Researcher: How does the starting antibody Fv sit on its target, a DUF2187 domain-containing protein?

Target sequence: MKIIKLYADEHGVFSVGESVGFSSRIVFEINEYDEFYEVRYSNSKLVSHINKTYVFRVDLMEED

Starting design: VH: QVQLKESGPGLVAPSQSLSITCTVSGFSLADYIVHWVRQPPGKGLEWLGVIETFGGKYYNSALMSRVSISKDNSKSQVFLKMKSLQTDDTAMYYCARFLKIEGSRLLGIDYWGQGTSVTVSS VL: QAVVTQESALTTSPGETVTLTCRSSTGAITEDNFANWVQEKPDHLFTGLIGGTTNRFPGVPARFSGSLIGDKAALTITGAQTEDEAIYFCALPLDSVMVFGGGTKLTVL

Computed backbone of the complex, before any changes:
């Protein structure tokens, strides 16, 4: 199971392959840890840690 | 019919605060991002900030100590507040819709309000 | 700190093709910078033309097109009309801010 979309209050919606909100940052991957989700971008060295307390929905997709 | 309409005080004394309301129709603030932009007389556009669909806010770094943006989705209203106004804050103030279609690269500012004039003078 | 630079003024004639450019101080503009083009007509009438660097908003005339030319974003008007006389702003979503260029005054004579 791979995370393809993350919905976070105050932080926005993170969709793999798309920009975040109005920004130019393109989501590359979303990884789950014990207390947060890690978001990595294909066109930025920024790494975002989204605390699970903000997250109200996570969409997953089966891998081949 | 997408519409945005700004309403503000017109005239503000120096050092006072500014409140502008953007009332929107033809779309839901739960689904769209709204930017605030101003234009001083005879000058270009200056971005003030943005409120995103889930309440995330970003501001112009030069102004962020003085600017606050909020919204009420149920009233279809977005609010701009600025404090400590000076004469160089005299401008037309606009709210503008940012279109973003999921799975599409069609994204950007499409509809603008007519603007509201704010003059800072003693 | 980022600066977005545009030509301050350009002149064209009806029927001609004219290209406006937009450059970022942060580096080359790519498709993933999602450049915006906005038209200002007299009396503060603002209209979005292009978003996502190349995409026209619904209802925008087909003579307006967005592209990349080298390191710059470009707005091309193919067959300029007298009503296209306006100020054109480029805007770039750079990280978590939106940066406007200084605007290009287009005169159509």
């Amino acid at each position: 199971m791979k995370i393809i979309k993350l919905y976070a209050d105050e932080h926005g919606v993170f969709s793999v392959g798309e920009s975040v909100g109005f920004s130019s940052r393109i989501v590359f991957e979303i990884n789950e840890y014990d207390e947060f989700y890690e978001v990595r971008y294909s066109n930025s060295k920024l790494v975002s840690h989204i605390n699970k307390t903000y997250v109200f929905r996570v969409d997953l997709m089966e891998e081949d | 019919q997408v519409q945005l309409k700004e309403s503000g005080p017109g005239l503000v004394a120096p050092s006072q605060s500014l409140s502008i309301t953007c009332t929107v129709s033809g779309f839901s603030l739960a689904d769209y991002i709204v930017h605030w932009v101003r234009q001083p007389p005879g000058k270009g556009l200056e971005w003030l900030g943005v409120i995103e669909t889930f309440g995330g806010k970003y501001y112009n770094s030069a102004l962020m100590s003085r600017v606050s943006i909020s919204k009420d989705n149920s009233k279809s209203q977005v609010f701009l507040k600025m404090k400590s106004l000076q004469t160089d804050d005299t401008a037309m103030y606009y709210c503008a819709r940012f279109l973003k279609i999921e799975g599409s690269r069609l994204l950007g500012i499409d509809y603008w309000g007519q603007g509201t004039s704010v003059t800072v003078s003693s | 700190q980022a600066v977005v630079t545009q030509e301050s003024a350009l002149t064209t004639s009806p029927g001609e093709t004219v290209t406006l450019t937009c450059r970022s101080s942060t580096g080359a503009i790519t498709e993933d910078n999602f450049a915006n083009w906005v038209q200002e007509k007299p009396d503060h009438l603002f209209t979005g033309l292009i978003g996502g660097t190349t995409n026209r908003f619904p209802g925008v005339p087909a003579r307006f097109s967005g592209s990349l030319i080298g390191d710059k974003a470009a707005l091309t008007i193919t067959g300029a009309q007298t009503e296209d006389e306006a100020i054109y702003f480029c805007a770039l979503p750079l990280d978590s801010v939106m940066v406007f260029g200084g605007g290009t005054k287009l005169t159509v004579l």

Modeller: Every structure here is computed rather than measured, as is every verdict on binding. Residues are numbered sequentially along each chain, not by an antibody scheme.

The Fv surrounds a target loop running from Glu18 to Ile26. Target Phe22 sits among heavy-chain His35, Trp47, Val50, Glu52, Tyr58 and Phe98 and light-chain Pro93 and Met98. CDR-H3 meets the start of that loop and target Lys5, the light chain covers its far end, and CDR-H2 reaches a second patch around target Glu10 and Phe56.

Researcher: What does heavy-chain F54L do?

Modeller: The modelled interaction gets much stronger, and this becomes the working design. In CDR-H2, leucine keeps phenylalanine's backbone hydrogen bond with target Glu10 and its packing against Gly12 and Phe56, but gives up Val13. Heavy-chain Lys100 also stops resting on target Gly21. A smaller, more flexible hydrophobic side chain may fit better, though the contacts alone don't explain the gain.

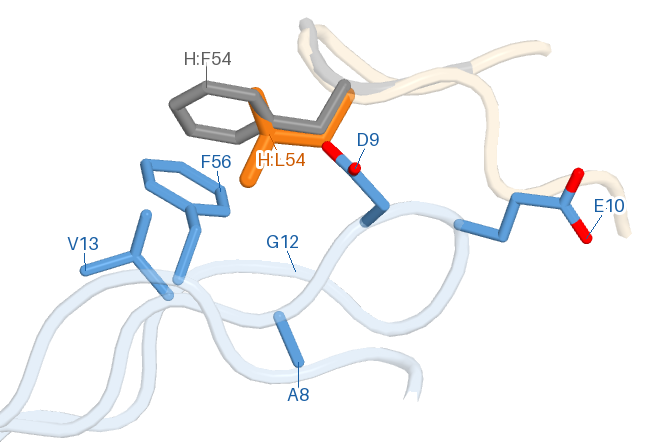
Heavy-chain F54L, with the old side chain gray, the new one orange and target residues, including Glu10, Gly12, Val13 and Phe56, blue. Throughout, dashed lines are the polar contacts of just the one model drawn; a bond that most other predictions lack is treated as absent in the text.

Researcher: And heavy-chain K100H, in CDR-H3?

Modeller: It is predicted to impair binding severely, so lysine stays. Lysine hydrogen-bonds to target Ser19 and to the backbone of Ser19 and Gly21, whereas histidine only grazes this stretch. It probably lacks the reach and dependable positive charge that suit these oxygen atoms.

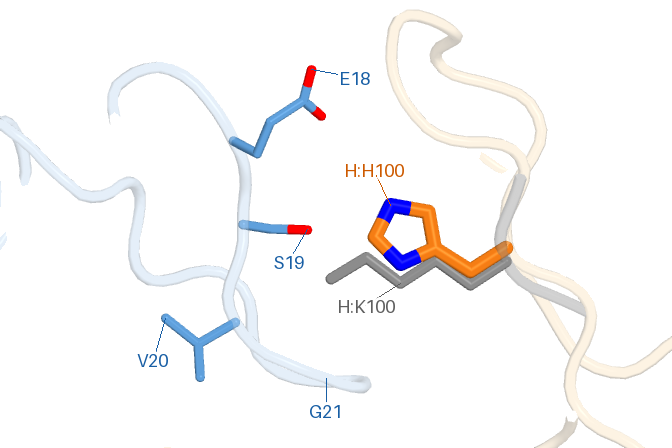
Heavy-chain K100H beside target Glu18, Ser19, Val20 and Gly21.

Researcher: How does light-chain F34V fare?

Modeller: It underperforms in silico and is dropped. The CDR-L1 phenylalanine lies against target Ser19, Ser24 and Ile26, while valine makes no lasting contact. Spanning both sides of the target loop seems to require a large side chain.

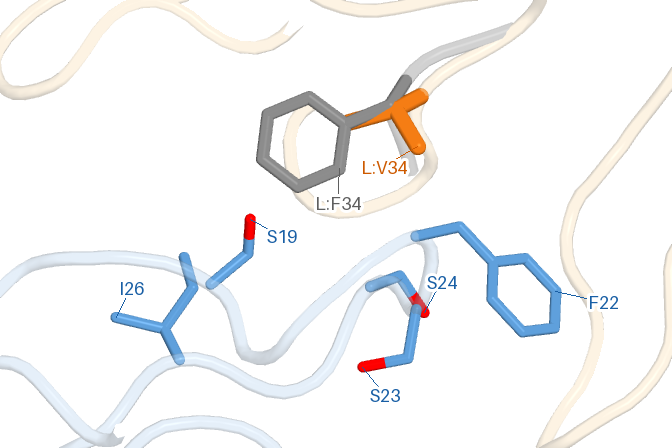
Light-chain F34V near target Ser19, Ser24 and Ile26.

Researcher: What about heavy-chain F98L and K100L together?

Modeller: The predicted effect is strongly negative, and neither is kept. In the working design, these CDR-H3 residues pack against target Phe22 and hydrogen-bond to Ser19 and Gly21, respectively. The double mutant cannot be placed reliably, so its contacts are unknown. Leucine offers neither an aromatic ring nor a side-chain hydrogen bond, but the blame can't be apportioned.

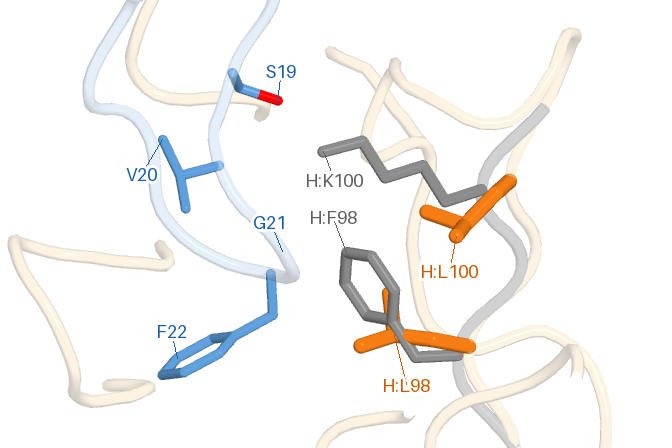
Heavy-chain F98L and K100L, overlaid on the working design's pose, with target Ser19 through Phe22.

Researcher: What happens with light-chain P93N, in CDR-L3?

Modeller: The modelled interaction gets far weaker, so proline remains. Both residues pack against target Phe22 and Ser23, but asparagine trades proline's backbone hydrogen bond to Ser24 for a bond to the Phe22 backbone. Heavy-chain Glu52 loses its packing on Phe22, while light-chain Asp32 gains a hydrogen bond to target Asn43. Proline's rigidity may shape this wall of the pocket in a way new bonds can't replace.

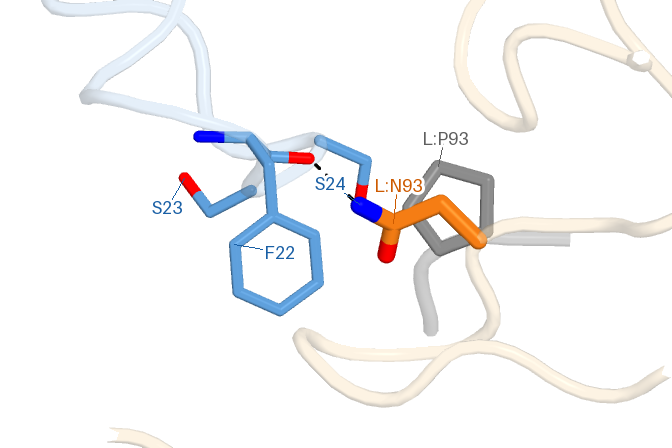
Light-chain P93N with target Phe22, Ser23 and Ser24.

Researcher: And light-chain D95S, in the same loop?

Modeller: It is predicted to be very damaging and is discarded. The residue's backbone hydrogen bond moves from target Arg25 to Ser24. Removing a negative charge near arginine may also matter, although the salt bridge this aspartate makes in the starting design isn't seen in the current working design.

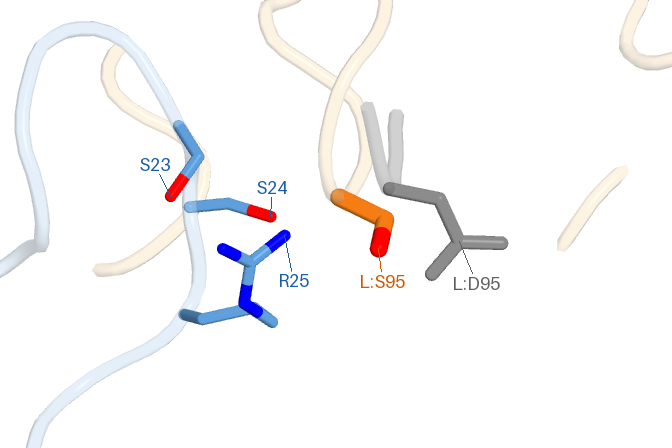
Light-chain D95S with target Ser23, Ser24 and Arg25.

Researcher: How does a design with heavy-chain G56V and light-chain D32S compare?

Modeller: It underperforms badly in silico, so both are set aside. In CDR-H2, glycine's backbone hydrogen bond with target Glu10 gives way to valine packing against Glu10 and His11. In CDR-L1, serine skims target Ser24, Ile26 and Asn43, just as aspartate does. Light-chain Pro93 also loses its bond to Ser24. The lost bonds are plausible causes, but neither mutation is isolated.

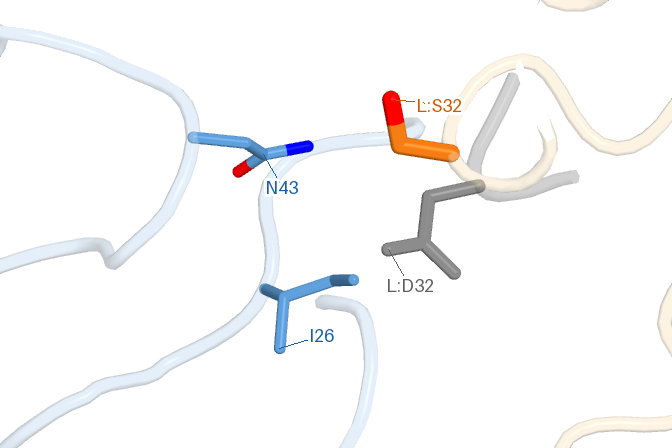
Light-chain D32S near target Ile26 and Asn43.

Researcher: What does heavy-chain G103D do?

Modeller: Its predicted effect is negative, and glycine stays. This CDR-H3 position still hydrogen-bonds through its backbone to target Glu18, but aspartate puts a second carboxylate beside that glutamate. Repulsion is the likely cost.

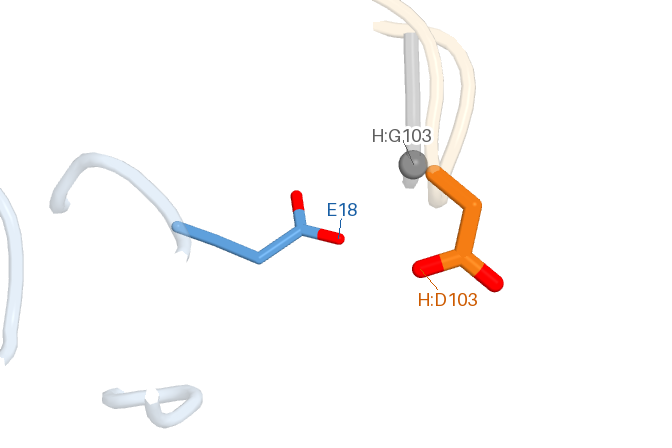
Heavy-chain G103D beside target Glu18.

Researcher: What about heavy-chain I33H with light-chain S96D?

Modeller: The pair is predicted to improve binding, and both join Leu54 in the working design. In CDR-H1, histidine lies against target Gly21 and Phe22, as isoleucine does. In CDR-L3, a serine that now only brushes target Phe22 and Arg25 becomes an aspartate forming a salt bridge with Arg25. Heavy-chain Glu52 loses its packing on Phe22. Charge pairing is an attractive explanation, but either mutation could contribute.

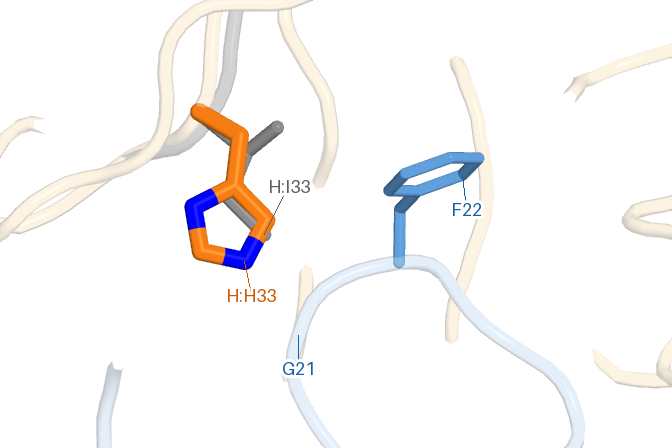
Heavy-chain I33H with target Gly21 and Phe22.

Researcher: How does heavy-chain G56T fare?

Modeller: The modelled interaction gets weaker, so it isn't adopted. Threonine hydrogen-bonds to the backbone of target Glu10 and His11, replacing glycine's backbone-to-backbone bond with Glu10, and light-chain Asp32 gains packing on target Ile26. Valine also displaces that glycine bond, suggesting that branched side chains hinder the backbones' close approach.

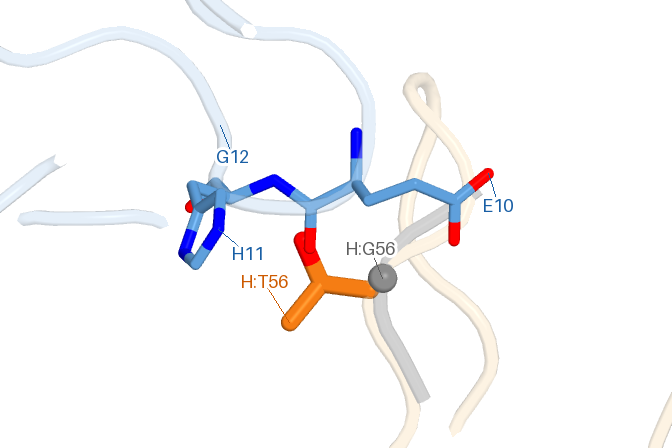
Heavy-chain G56T beside target Glu10, His11 and Gly12.

Researcher: And light-chain M98H?

Modeller: It is predicted to impair binding, and methionine is retained. Methionine packs against target Phe22 from CDR-L3, while histidine hardly reaches it. A flexible, nonpolar side chain probably lines this part of the pocket better than a polar ring.

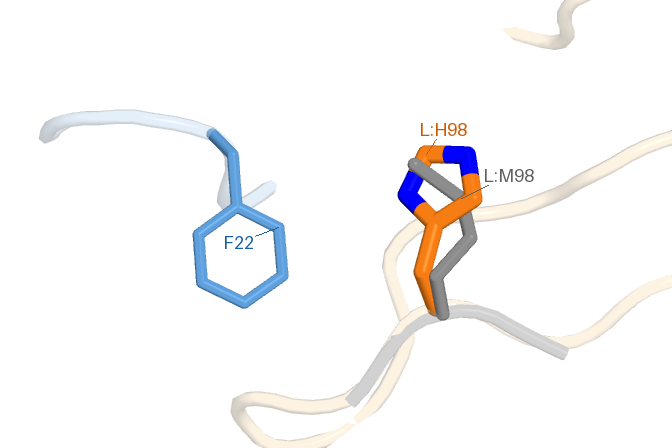
Light-chain M98H with target Phe22.

Researcher: What happens with light-chain N33P, in CDR-L1?

Modeller: This design underperforms by a wide margin in silico and is dropped. Asparagine and proline both have only marginal contact with target Ser24. However, neighbouring light-chain Phe34 loses its packing on target Ser19 and Ile26, while light-chain Asp32 picks up Ile26. Proline may bend the loop and displace the phenylalanine.

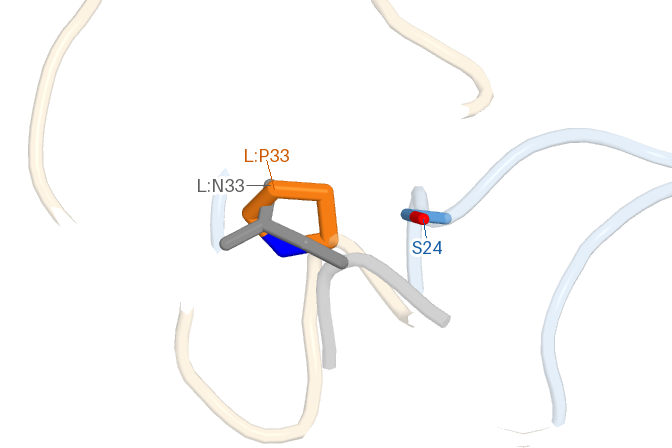
Light-chain N33P near target Ser24.

Researcher: And light-chain N33V, at the same position?

Modeller: It is predicted to be tolerated, with no clear gain, so asparagine stays. Valine likewise grazes target Ser24, light-chain Phe34 keeps its contacts, and light-chain Asp32 gains packing on target Asn43. That suggests proline's backbone constraint, more than the loss of asparagine, causes the previous result.

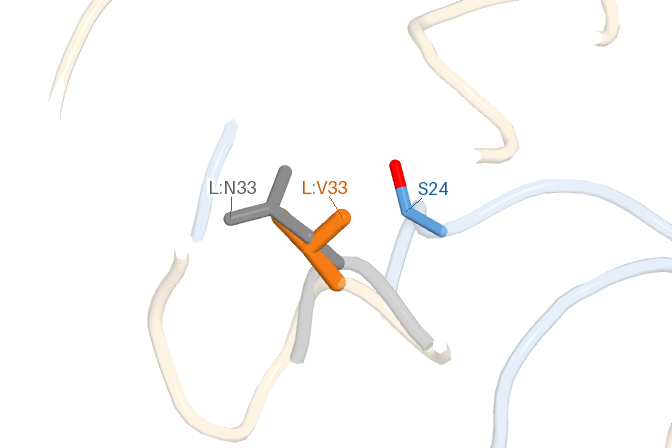
Light-chain N33V near target Ser24.

Researcher: What does heavy-chain L107K do?

Modeller: It outperforms the working design in silico and is carried forward. The CDR-H3 leucine scarcely meets target Ser19. Lysine hydrogen-bonds to Ser19 and to the backbone of Gly21 and Ser23, and packs against Phe22. Heavy-chain Lys100 meanwhile gives up its bonds to the Ser19 side chain and Gly21 backbone and forms a salt bridge with target Glu18. The loop's oxygen atoms appear to suit a second long, positively charged donor.

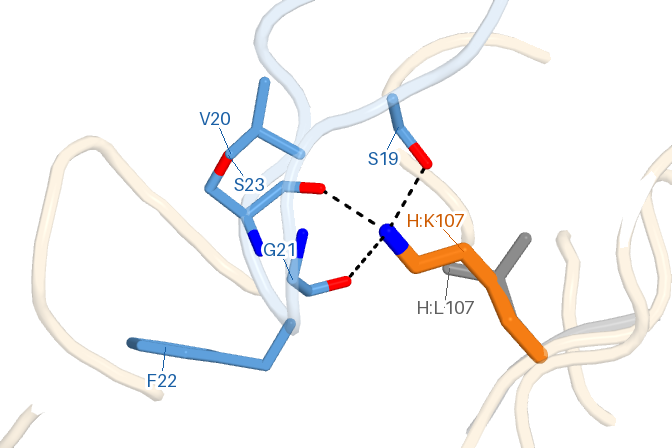
Heavy-chain L107K with target Ser19 through Ser23.

Researcher: From there, what about heavy-chain K100H with K107R?

Modeller: The combination is predicted to be damaging, so both lysines remain. Arginine keeps the contacts of Lys107 and adds a hydrogen bond to the target Phe22 backbone. Histidine loses Lys100's salt bridge with target Glu18, its bond to the Ser19 backbone and its packing on Gly21. Given its earlier result, histidine is the likelier cause, but arginine's own effect is unresolved.

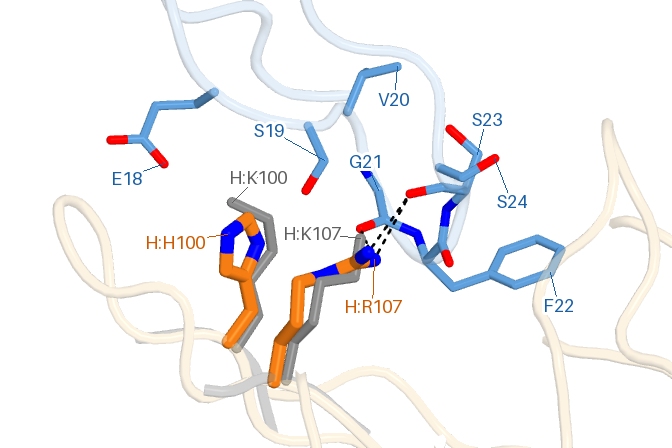
Heavy-chain K100H and K107R with target Glu18 through Ser24.

Researcher: How does heavy-chain G55S, in CDR-H2, compare?

Modeller: The predicted effect is neutral, and the working design stands. Serine, like glycine, only skirts target Glu10. Neighbouring heavy-chain Gly56 loses its backbone hydrogen bond with Glu10, at no evident cost.

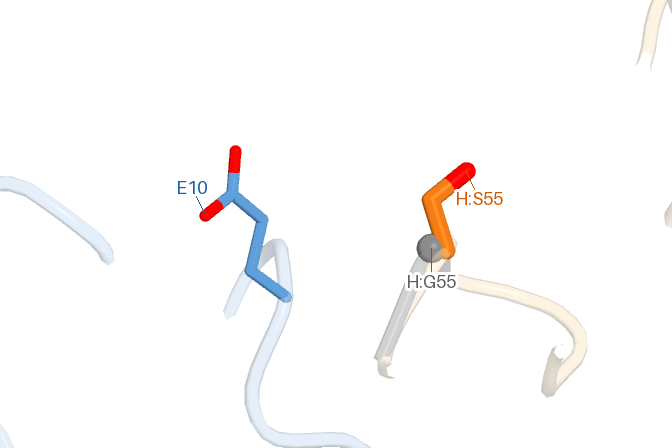
Heavy-chain G55S beside target Glu10.

Researcher: And heavy-chain G55A?

Modeller: The modelled interaction is essentially unchanged, so glycine stays. Alanine also makes little contact with target Glu10, and heavy-chain Gly56 again loses its bond. Losing that bond therefore seems insufficient to explain the results at position 56, where side-chain bulk or loop shape may matter more.

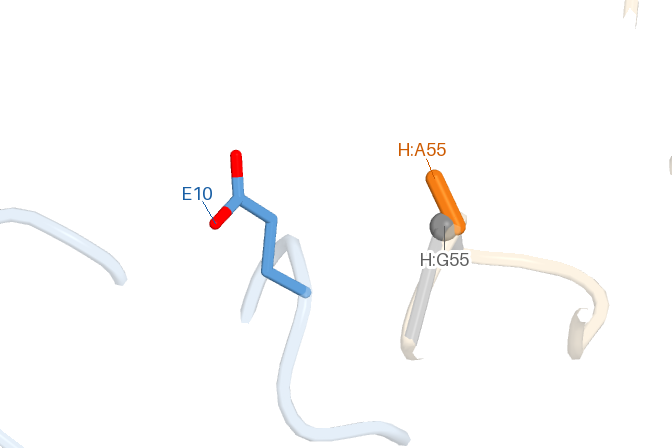
Heavy-chain G55A beside target Glu10.

Researcher: Which design is best overall?

Modeller: The one carrying heavy-chain I33H, F54L and L107K with light-chain S96D. It is predicted to bind far better than the starting design, and its interface is modelled with confidence.

Final design: VH: QVQLKESGPGLVAPSQSLSITCTVSGFSLADYHVHWVRQPPGKGLEWLGVIETLGGKYYNSALMSRVSISKDNSKSQVFLKMKSLQTDDTAMYYCARFLKIEGSRLKGIDYWGQGTSVTVSS VL: QAVVTQESALTTSPGETVTLTCRSSTGAITEDNFANWVQEKPDHLFTGLIGGTTNRFPGVPARFSGSLIGDKAALTITGAQTEDEAIYFCALPLDDVMVFGGGTKLTVL

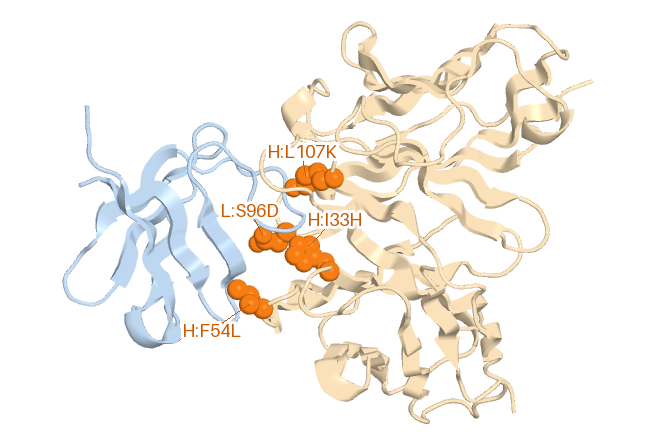
The final complex, with the target pale blue, the binder pale orange and side chains that differ from the start as orange spheres.

Researcher: What does this target want from a binder?

Modeller: The predictions favor a largely aromatic and hydrophobic pocket around target Phe22, including heavy-chain Trp47, Tyr58 and Phe98 and light-chain Pro93 and Met98, with light-chain Phe34 lying across the target loop. Around it, they favor matched charges: lysines at heavy-chain 100 and 107 for target Glu18 and the loop's oxygens, and aspartates at light-chain 95 and probably 96 for target Arg25. The latter is supported only together with heavy-chain His33. At the second patch, they prefer leucine to phenylalanine at heavy-chain 54, and glycine at 56.

Heavy-chain 55 tolerates small residues in the models, and light-chain 33 accepts valine. The predictions argue against proline at light-chain 33, an acid at heavy-chain 103, branched residues at heavy-chain 56, and shorter side chains at heavy-chain 100 or light-chain 34. They also discourage swapping light-chain Pro93 or Met98 for polar residues, even where a new hydrogen bond appears.